Mutations at the interface of a nanobody with a Roseibium CPCC domain protein

The starting design is a nanobody (VHH) modelled with all three CDR loops against a cysteine-rich CPCC domain-containing protein from Roseibium. Every effect on binding described here, like every structure, is computed rather than measured.

Target sequence: MNSETPQAIACPCCGNLTLGTDGMAADWDICLVCFWENDPDQRKDETLAEGANDVNLKTARENYKAFGACDENVKEHVRDPLPEEVPQPEAQH

Starting nanobody: QVQLQESGGGLVQAGGSLRLSCAASGSISRIKILTWYRQAPGKQREWVATMYSGSHLVYASSVEGRFTLSRDNAKNTVYLQMNSLKPEDTAVYYCNLPTPKDDYWGQGTQVTVSS

Predicted starting complex, target first:
């Protein structure tokens, strides 16, 4: 039985469905694609740099687009999204 | 804060096996990512293997097929089973638990493989 795998939630930094998996709550979870930690304060205020991450969410998104990680300091820890982690635009209907 | 403690190192003959443990304690609910590195005298630190949460395991080509990662979530412990050991595997082995803000390391455990 697989009752411990709830619906994944999109990472606010990279958009991949990586949060709230493997028995974790989505808040404070770490996205394994871009390595953003889902700090509720930094999610609610995208310019807040004080929190679980060294950069604010706006900067993290720019970093992800530029080099695939939320911050240069975590580039060695990231990976490409798994197929099930990629959001499916056509399925949203 | 998180503390990591490696154990299971020792002296073994070539072809032998060891199982390393990395136990995490402190302010941690579950290991999301854990990486093993090794460093031989006079060499740079070398990546060995990474365990991502769930069942996604990645190995360096030099150890793939010989080393196996596993975990015990109840103990917050990750294991590195090392089989078919070679003298080239001799190193201090470190476990690493990175977060976006902090990078946690254990003290290391010595593995020595004699020919």

Numbering runs sequentially along each chain, without an antibody scheme. In CDR1, Arg30 meets target Asp22 and Met24, Lys32 forms a salt bridge with target Asp29, and Ile33 rests on target Phe35. In CDR2, Tyr52 lies against target Leu32 and Arg79. CDR3 residues Pro98, Thr99 and Pro100 together cover target Ile30, Phe35 and His77, while Lys101 pairs with target Asp54. Each design mutates the parent, meaning the best nanobody so far.

The combination p.Ser29Arg, p.His56Pro and p.Pro98Leu is predicted to strengthen binding. Where serine had no lasting contact, Arg29 lies against target Trp28 and pairs with target Glu37, plausibly suiting this acidic surface. Leu98 keeps the proline's partners, target Phe35 and His77, and Pro56 gives up a marginal contact. Binder Arg30 also gains hydrogen bonds to the target backbone. No one mutation can be credited, and all three pass into the new parent.

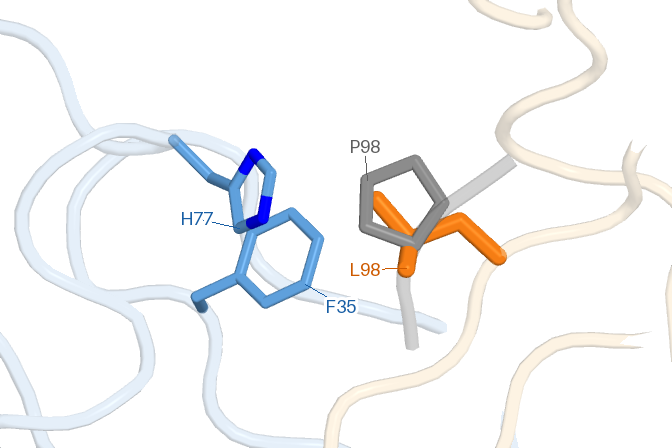
The p.Pro98Leu site, with the old side chain gray, the new one orange, and target Phe35 and His77 blue. Each close-up shows one of several predicted models, with close polar atoms joined by dashes; the discussion ignores those that don't recur across predictions.

With p.Gly54Asn, p.Ser55Asp and p.Leu98Gly, predicted binding is greatly reduced. Asn54 hydrogen-bonds to target Thr21, and Asp55 pairs with target Arg79 but approaches the like-charged Glu85. Gly98 scarcely reaches target Phe35 and His77, so lost nonpolar packing may outweigh the polar gains.

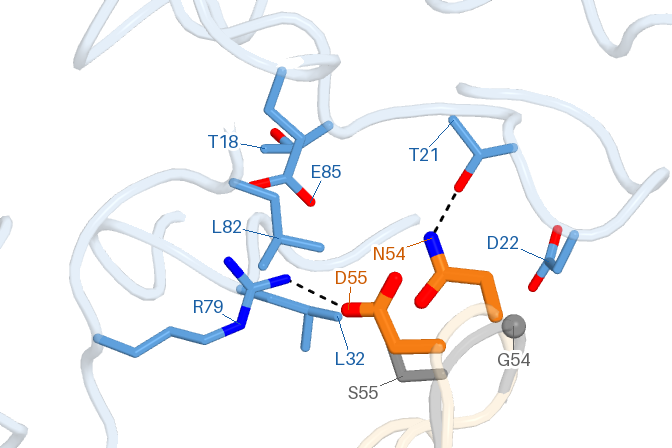
Mutations p.Ser55Asp and p.Gly54Asn beside target Thr21, Asp22, Arg79 and Glu85.

A design carrying p.Ile28Val, p.Arg29Pro and p.Thr99Arg is predicted to bind more weakly. Position 28 stays out of steady contact, while Pro29 loses target Trp28 and Glu37. Arg99 takes over the salt bridge but leaves target Ile30, suggesting that the charge pair alone cannot replace the packing.

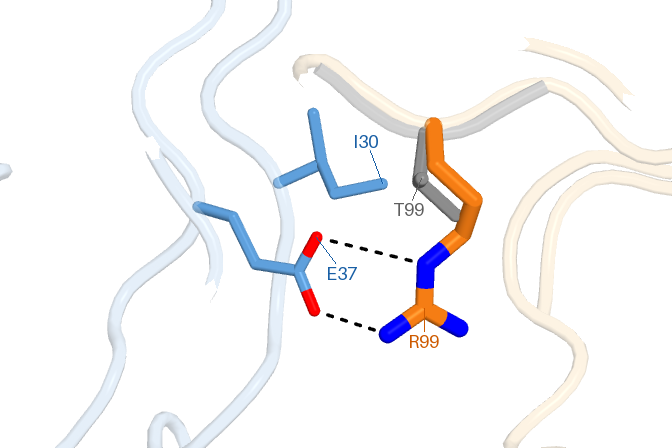
Mutation p.Thr99Arg with target Ile30 and Glu37.

Together, p.Lys32Leu and p.Lys101Trp are predicted to impair binding severely. In the parent, Lys32 pairs with target Asp29 and Lys101 hydrogen-bonds to the backbone of target Gly51. Removing both positive charges may suit an acidic target poorly, but the mutant cannot be placed reliably enough to read its contacts.

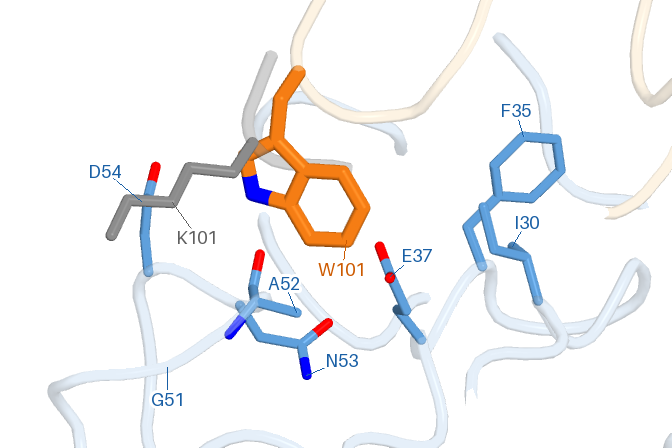
Mutation p.Lys101Trp near target Gly51, Ala52, Asn53 and Asp54.

Introducing p.Lys32Tyr, p.Ile33Tyr and p.Pro100Tyr is predicted to weaken binding sharply. All three original side chains touch target Ile30, and bulky rings might crowd that patch, although no dependable arrangement of the complex emerges to show this.

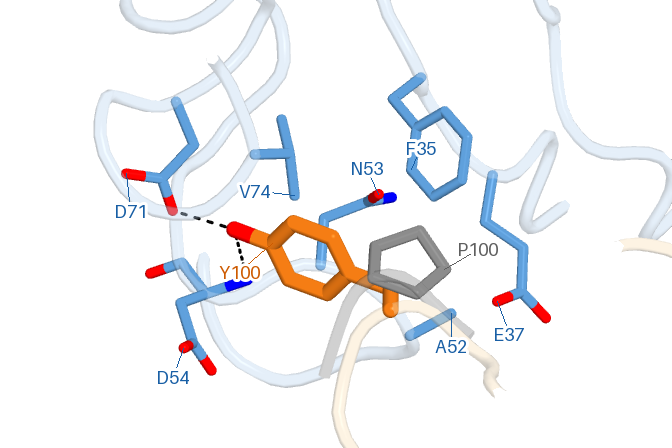
Mutation p.Pro100Tyr among target Phe35, Glu37, Asn53 and Val74.

For p.Gly54Val with p.Ser55Arg, predicted binding is reduced. Val54 makes fuller contact with target Asp22, while Arg55 loses the serine's faint contacts with target Leu32 and Arg79. A nonpolar branch beside a carboxylate may be a poor trade for glycine's flexibility.

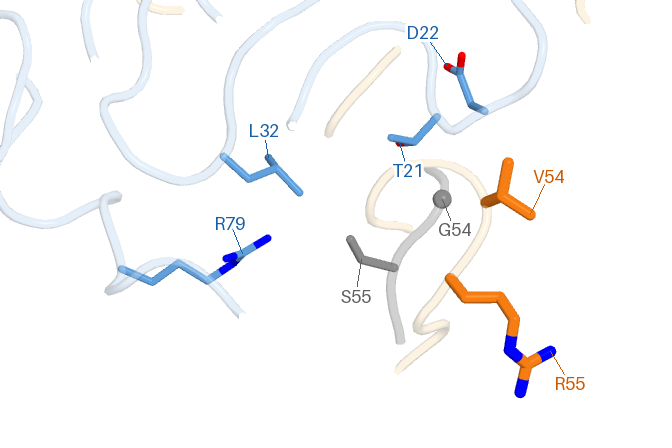
Mutations p.Gly54Val and p.Ser55Arg with target Thr21, Asp22, Leu32 and Arg79.

The design with p.Ser53His and p.Gly54Tyr is predicted to bind much more weakly. His53 still touches target Asp22 but lacks the serine's hydrogen bond, and Tyr54 only grazes that residue. This part of CDR2 appears to gain bulk without a useful interaction.

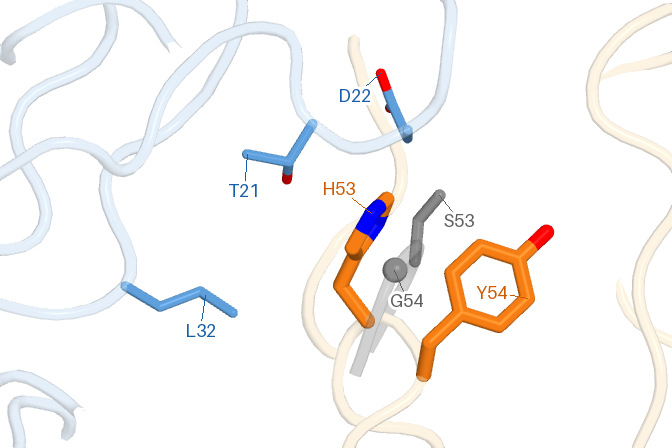
Mutations p.Ser53His and p.Gly54Tyr beside target Thr21, Asp22 and Leu32.

Predicted binding falls steeply with p.Arg29Leu and p.Leu98Phe. Leu29 cannot form the salt bridge to target Glu37, and Phe98 may be too large beside target Phe35 and His77. The nanobody's placement is too uncertain to check either explanation.

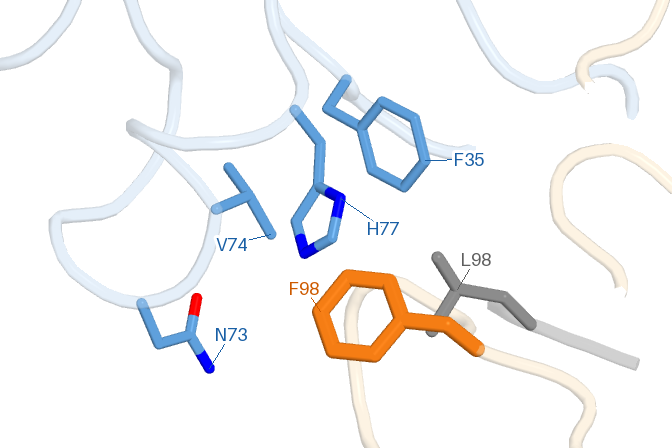
Mutation p.Leu98Phe with target Phe35, Asn73, Val74 and His77.

The pair p.Lys32Ser and p.Thr99Leu is predicted to improve binding. Ser32 replaces the lysine's salt bridge with hydrogen bonds to target Asp29 and the backbone of target Ile30, whereas Leu99 only brushes the surface that threonine touched. Elsewhere, binder Ser53 hydrogen-bonds to target Asp29, and framework Arg71 and Asn73 reach target Asp22 and Met24, respectively. The shorter residue at 32 may let the nanobody settle closer, though its effect is not isolated. This design becomes the parent.

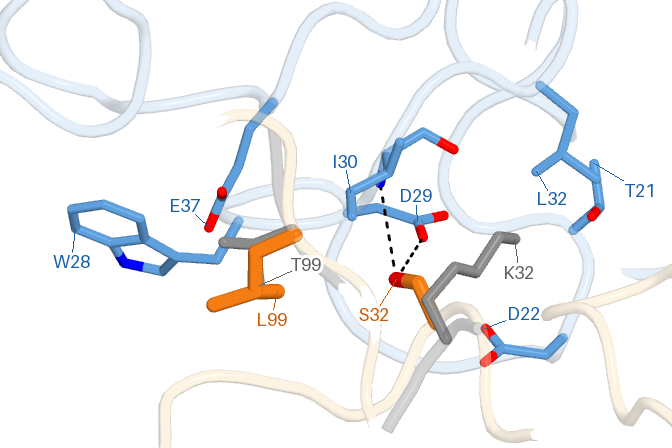
Mutations p.Lys32Ser and p.Thr99Leu near target Asp29, Ile30 and Glu37.

Combining p.Gly54Asp, p.Ser55Ala and p.Lys101Arg is predicted to weaken binding. Arg101 gains a salt bridge to target Asp54, but binder Asp54 sits near target Asp29, Ala55 loses a faint contact with target Arg79, and binder Ser32 loses its bond to the target backbone. Repulsion between the aspartates may contribute.

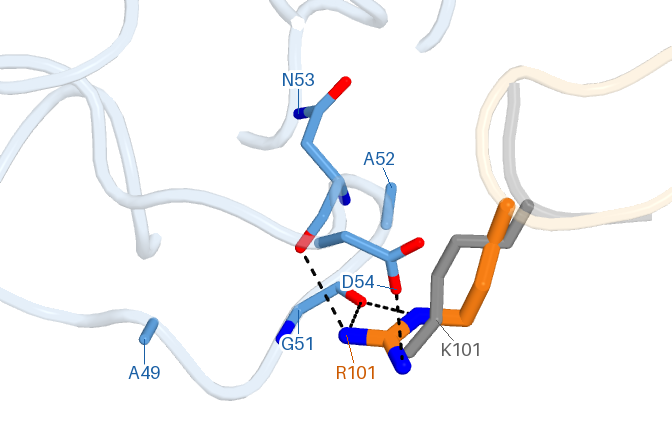
Mutation p.Lys101Arg beside target Gly51, Asn53 and Asp54.

With p.Gly54Ala and p.Leu98Asn, the nanobody is predicted to bind far more weakly. Ala54 meets target Thr21, but polar Asn98 keeps target His77 while losing Phe35, and binder Ser32 loses its hydrogen bonds. As with glycine at 98, reduced cover of the phenylalanine is a plausible cause.

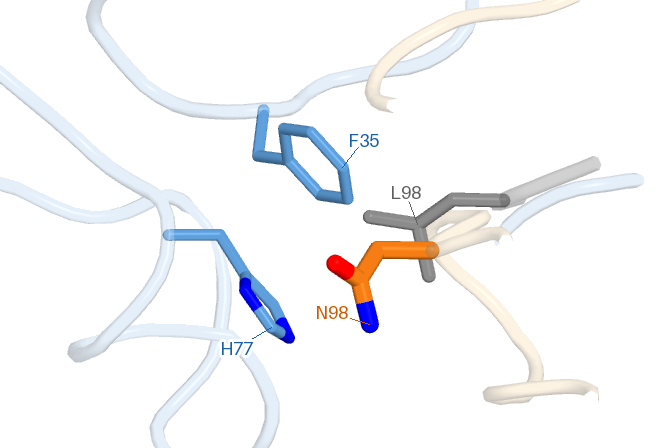
Mutation p.Leu98Asn with target Phe35 and His77.

Mutations p.Arg30Tyr, p.Ser32Ala and p.Pro100Gln are predicted to impair binding. Tyr30 retains packing but forfeits the arginine's salt bridges to target Asp22 and Asp29, and Ala32 lacks the serine's hydrogen bonds. Gln100 adds contacts with target Asn53 and Val74, apparently too little to compensate.

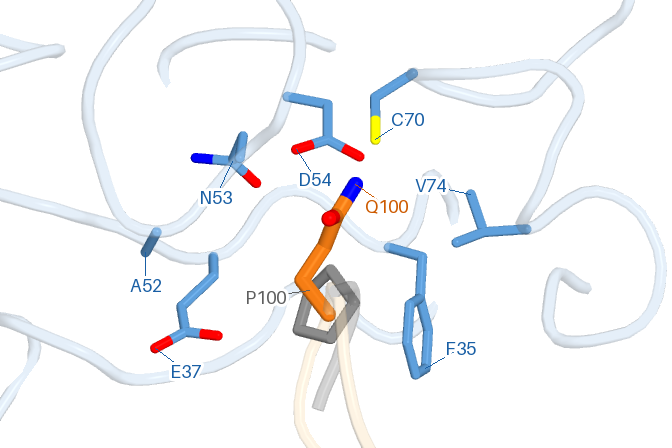
Mutation p.Pro100Gln among target Phe35, Glu37, Asn53 and Val74.

Predicted binding is much reduced by p.Ser32Asp, p.Ile33Val and p.Leu99Ile. The model gives no trustworthy placement, but the parent suggests that Asp32 would face the like-charged target Asp29, while Val33 would offer less bulk to target Ile30, Leu32 and Phe35.

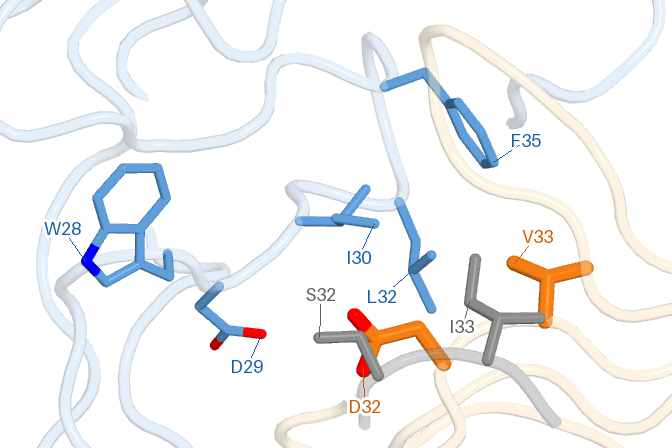
Mutations p.Ser32Asp and p.Ile33Val near target Asp29, Ile30, Leu32 and Phe35.

A design with p.Ile33Leu and p.Gly54Ser is predicted to bind more weakly. Ser54 touches target Thr21, but Leu33 keeps only Phe35 of the target patch that isoleucine spans. Side-chain shape therefore seems to matter here, beyond hydrophobicity.

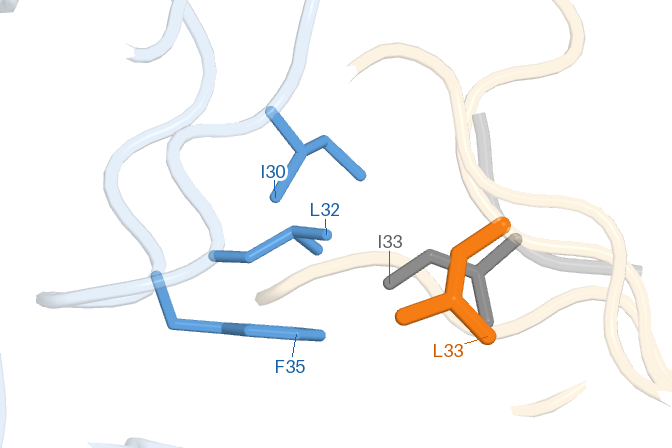
Mutation p.Ile33Leu with target Ile30, Leu32 and Phe35.

Pairing p.Arg30Lys with p.Ser53Gly is predicted to weaken binding greatly. Lys30 preserves the salt bridges but loses the hydrogen bond to the backbone of target Met24. Gly53 loses the bond to target Asp29, and binder Ser32 exchanges its hydrogen-bond partners for the backbone of target Trp28. Conserving charge appears insufficient when this network is disturbed.

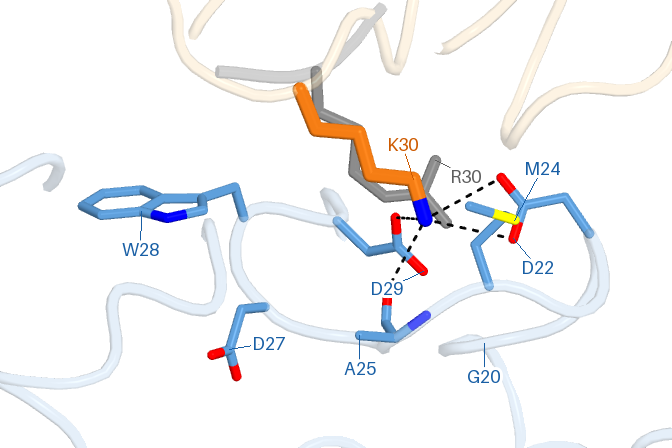
Mutation p.Arg30Lys beside target Asp22, Met24, Ala25 and Asp29.

The set p.Leu99Trp, p.Pro100Arg and p.Lys101Arg is predicted to impair binding severely. Losing the rigid proline that rests on target Ile30, Phe35 and Glu37 could reshape CDR3, but the new contacts cannot be assigned with confidence.

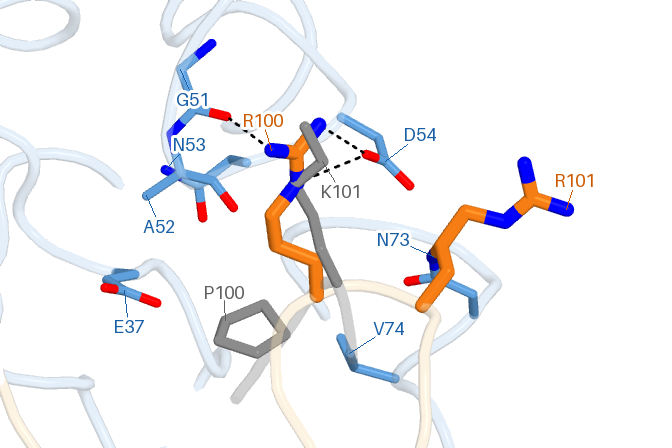
Mutations p.Pro100Arg and p.Lys101Arg near target Glu37, Gly51, Asn53 and Asp54.

When p.Arg30Lys accompanies p.Leu99Pro, predicted binding drops sharply. Lysine offers fewer hydrogen-bond donors than arginine to the target loop around Met24, and proline may distort CDR3. Without a reliable model of the complex, both ideas remain conjecture.

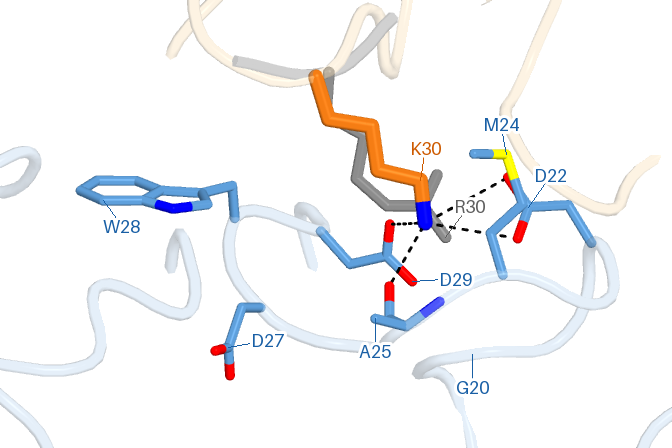
Mutation p.Arg30Lys with target Asp22, Met24, Trp28 and Asp29.

The combination p.Ser32Asn, p.Ile33Val and p.Leu98Met is predicted to weaken binding. Met98 keeps the leucine's partners, but Asn32 bonds to the backbone of target Trp28 instead of target Asp29 and Ile30, and Val33 reaches only target Phe35. The CDR1 losses offer the likelier explanation.

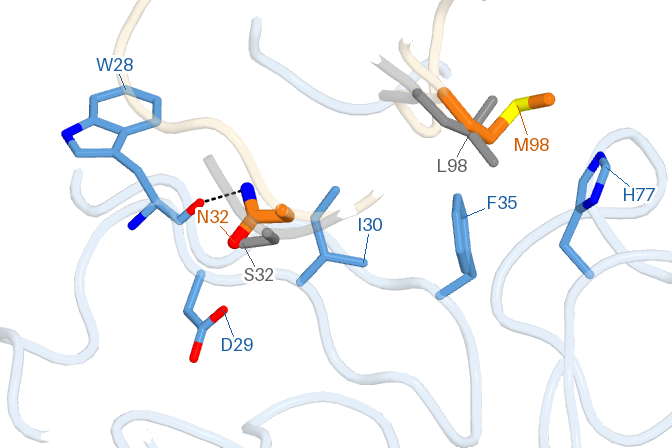
Mutations p.Ser32Asn and p.Leu98Met with target Trp28, Asp29, Ile30, Phe35 and His77.

The best design overall carries p.Ser29Arg, p.Lys32Ser, p.His56Pro, p.Pro98Leu and p.Thr99Leu. It is predicted to bind far more tightly than the starting nanobody, with moderate confidence in the modelled interface.

Final nanobody: QVQLQESGGGLVQAGGSLRLSCAASGSIRRISILTWYRQAPGKQREWVATMYSGSPLVYASSVEGRFTLSRDNAKNTVYLQMNSLKPEDTAVYYCNLLLPKDDYWGQGTQVTVSS

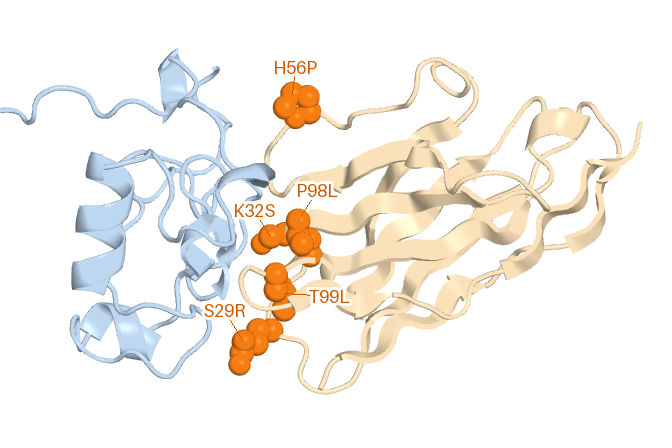
The final complex, with the target pale blue, the nanobody pale orange and side chains that differ from the start as orange spheres.

Against the target's acidic patch at Asp22 and Asp29, the predictions favor positive charge together with short hydrogen-bonding side chains: binder Arg30 and Arg71 for salt bridges, and Ser32 and Ser53 for hydrogen bonds. For the surface formed by target Ile30, Leu32, Phe35 and His77, they favor well-fitted nonpolar side chains at binder Ile33, Leu98 and Pro100, with Tyr52 alongside. At the edges, binder Arg29 lies against target Trp28, and Lys101 follows the target loop from Gly51 to Asp54.

Since the mutations come in groups, individual preferences are inferences. The predictions disfavor acidic residues near target Asp29, bulky rings at binder positions 32, 33, 53 and 54, glycine or asparagine at 98, and replacement of binder Arg30, Ile33, Gly54 or Pro100. They favor keeping the central packing and hydrogen bonds over trading them for a new salt bridge at the edge.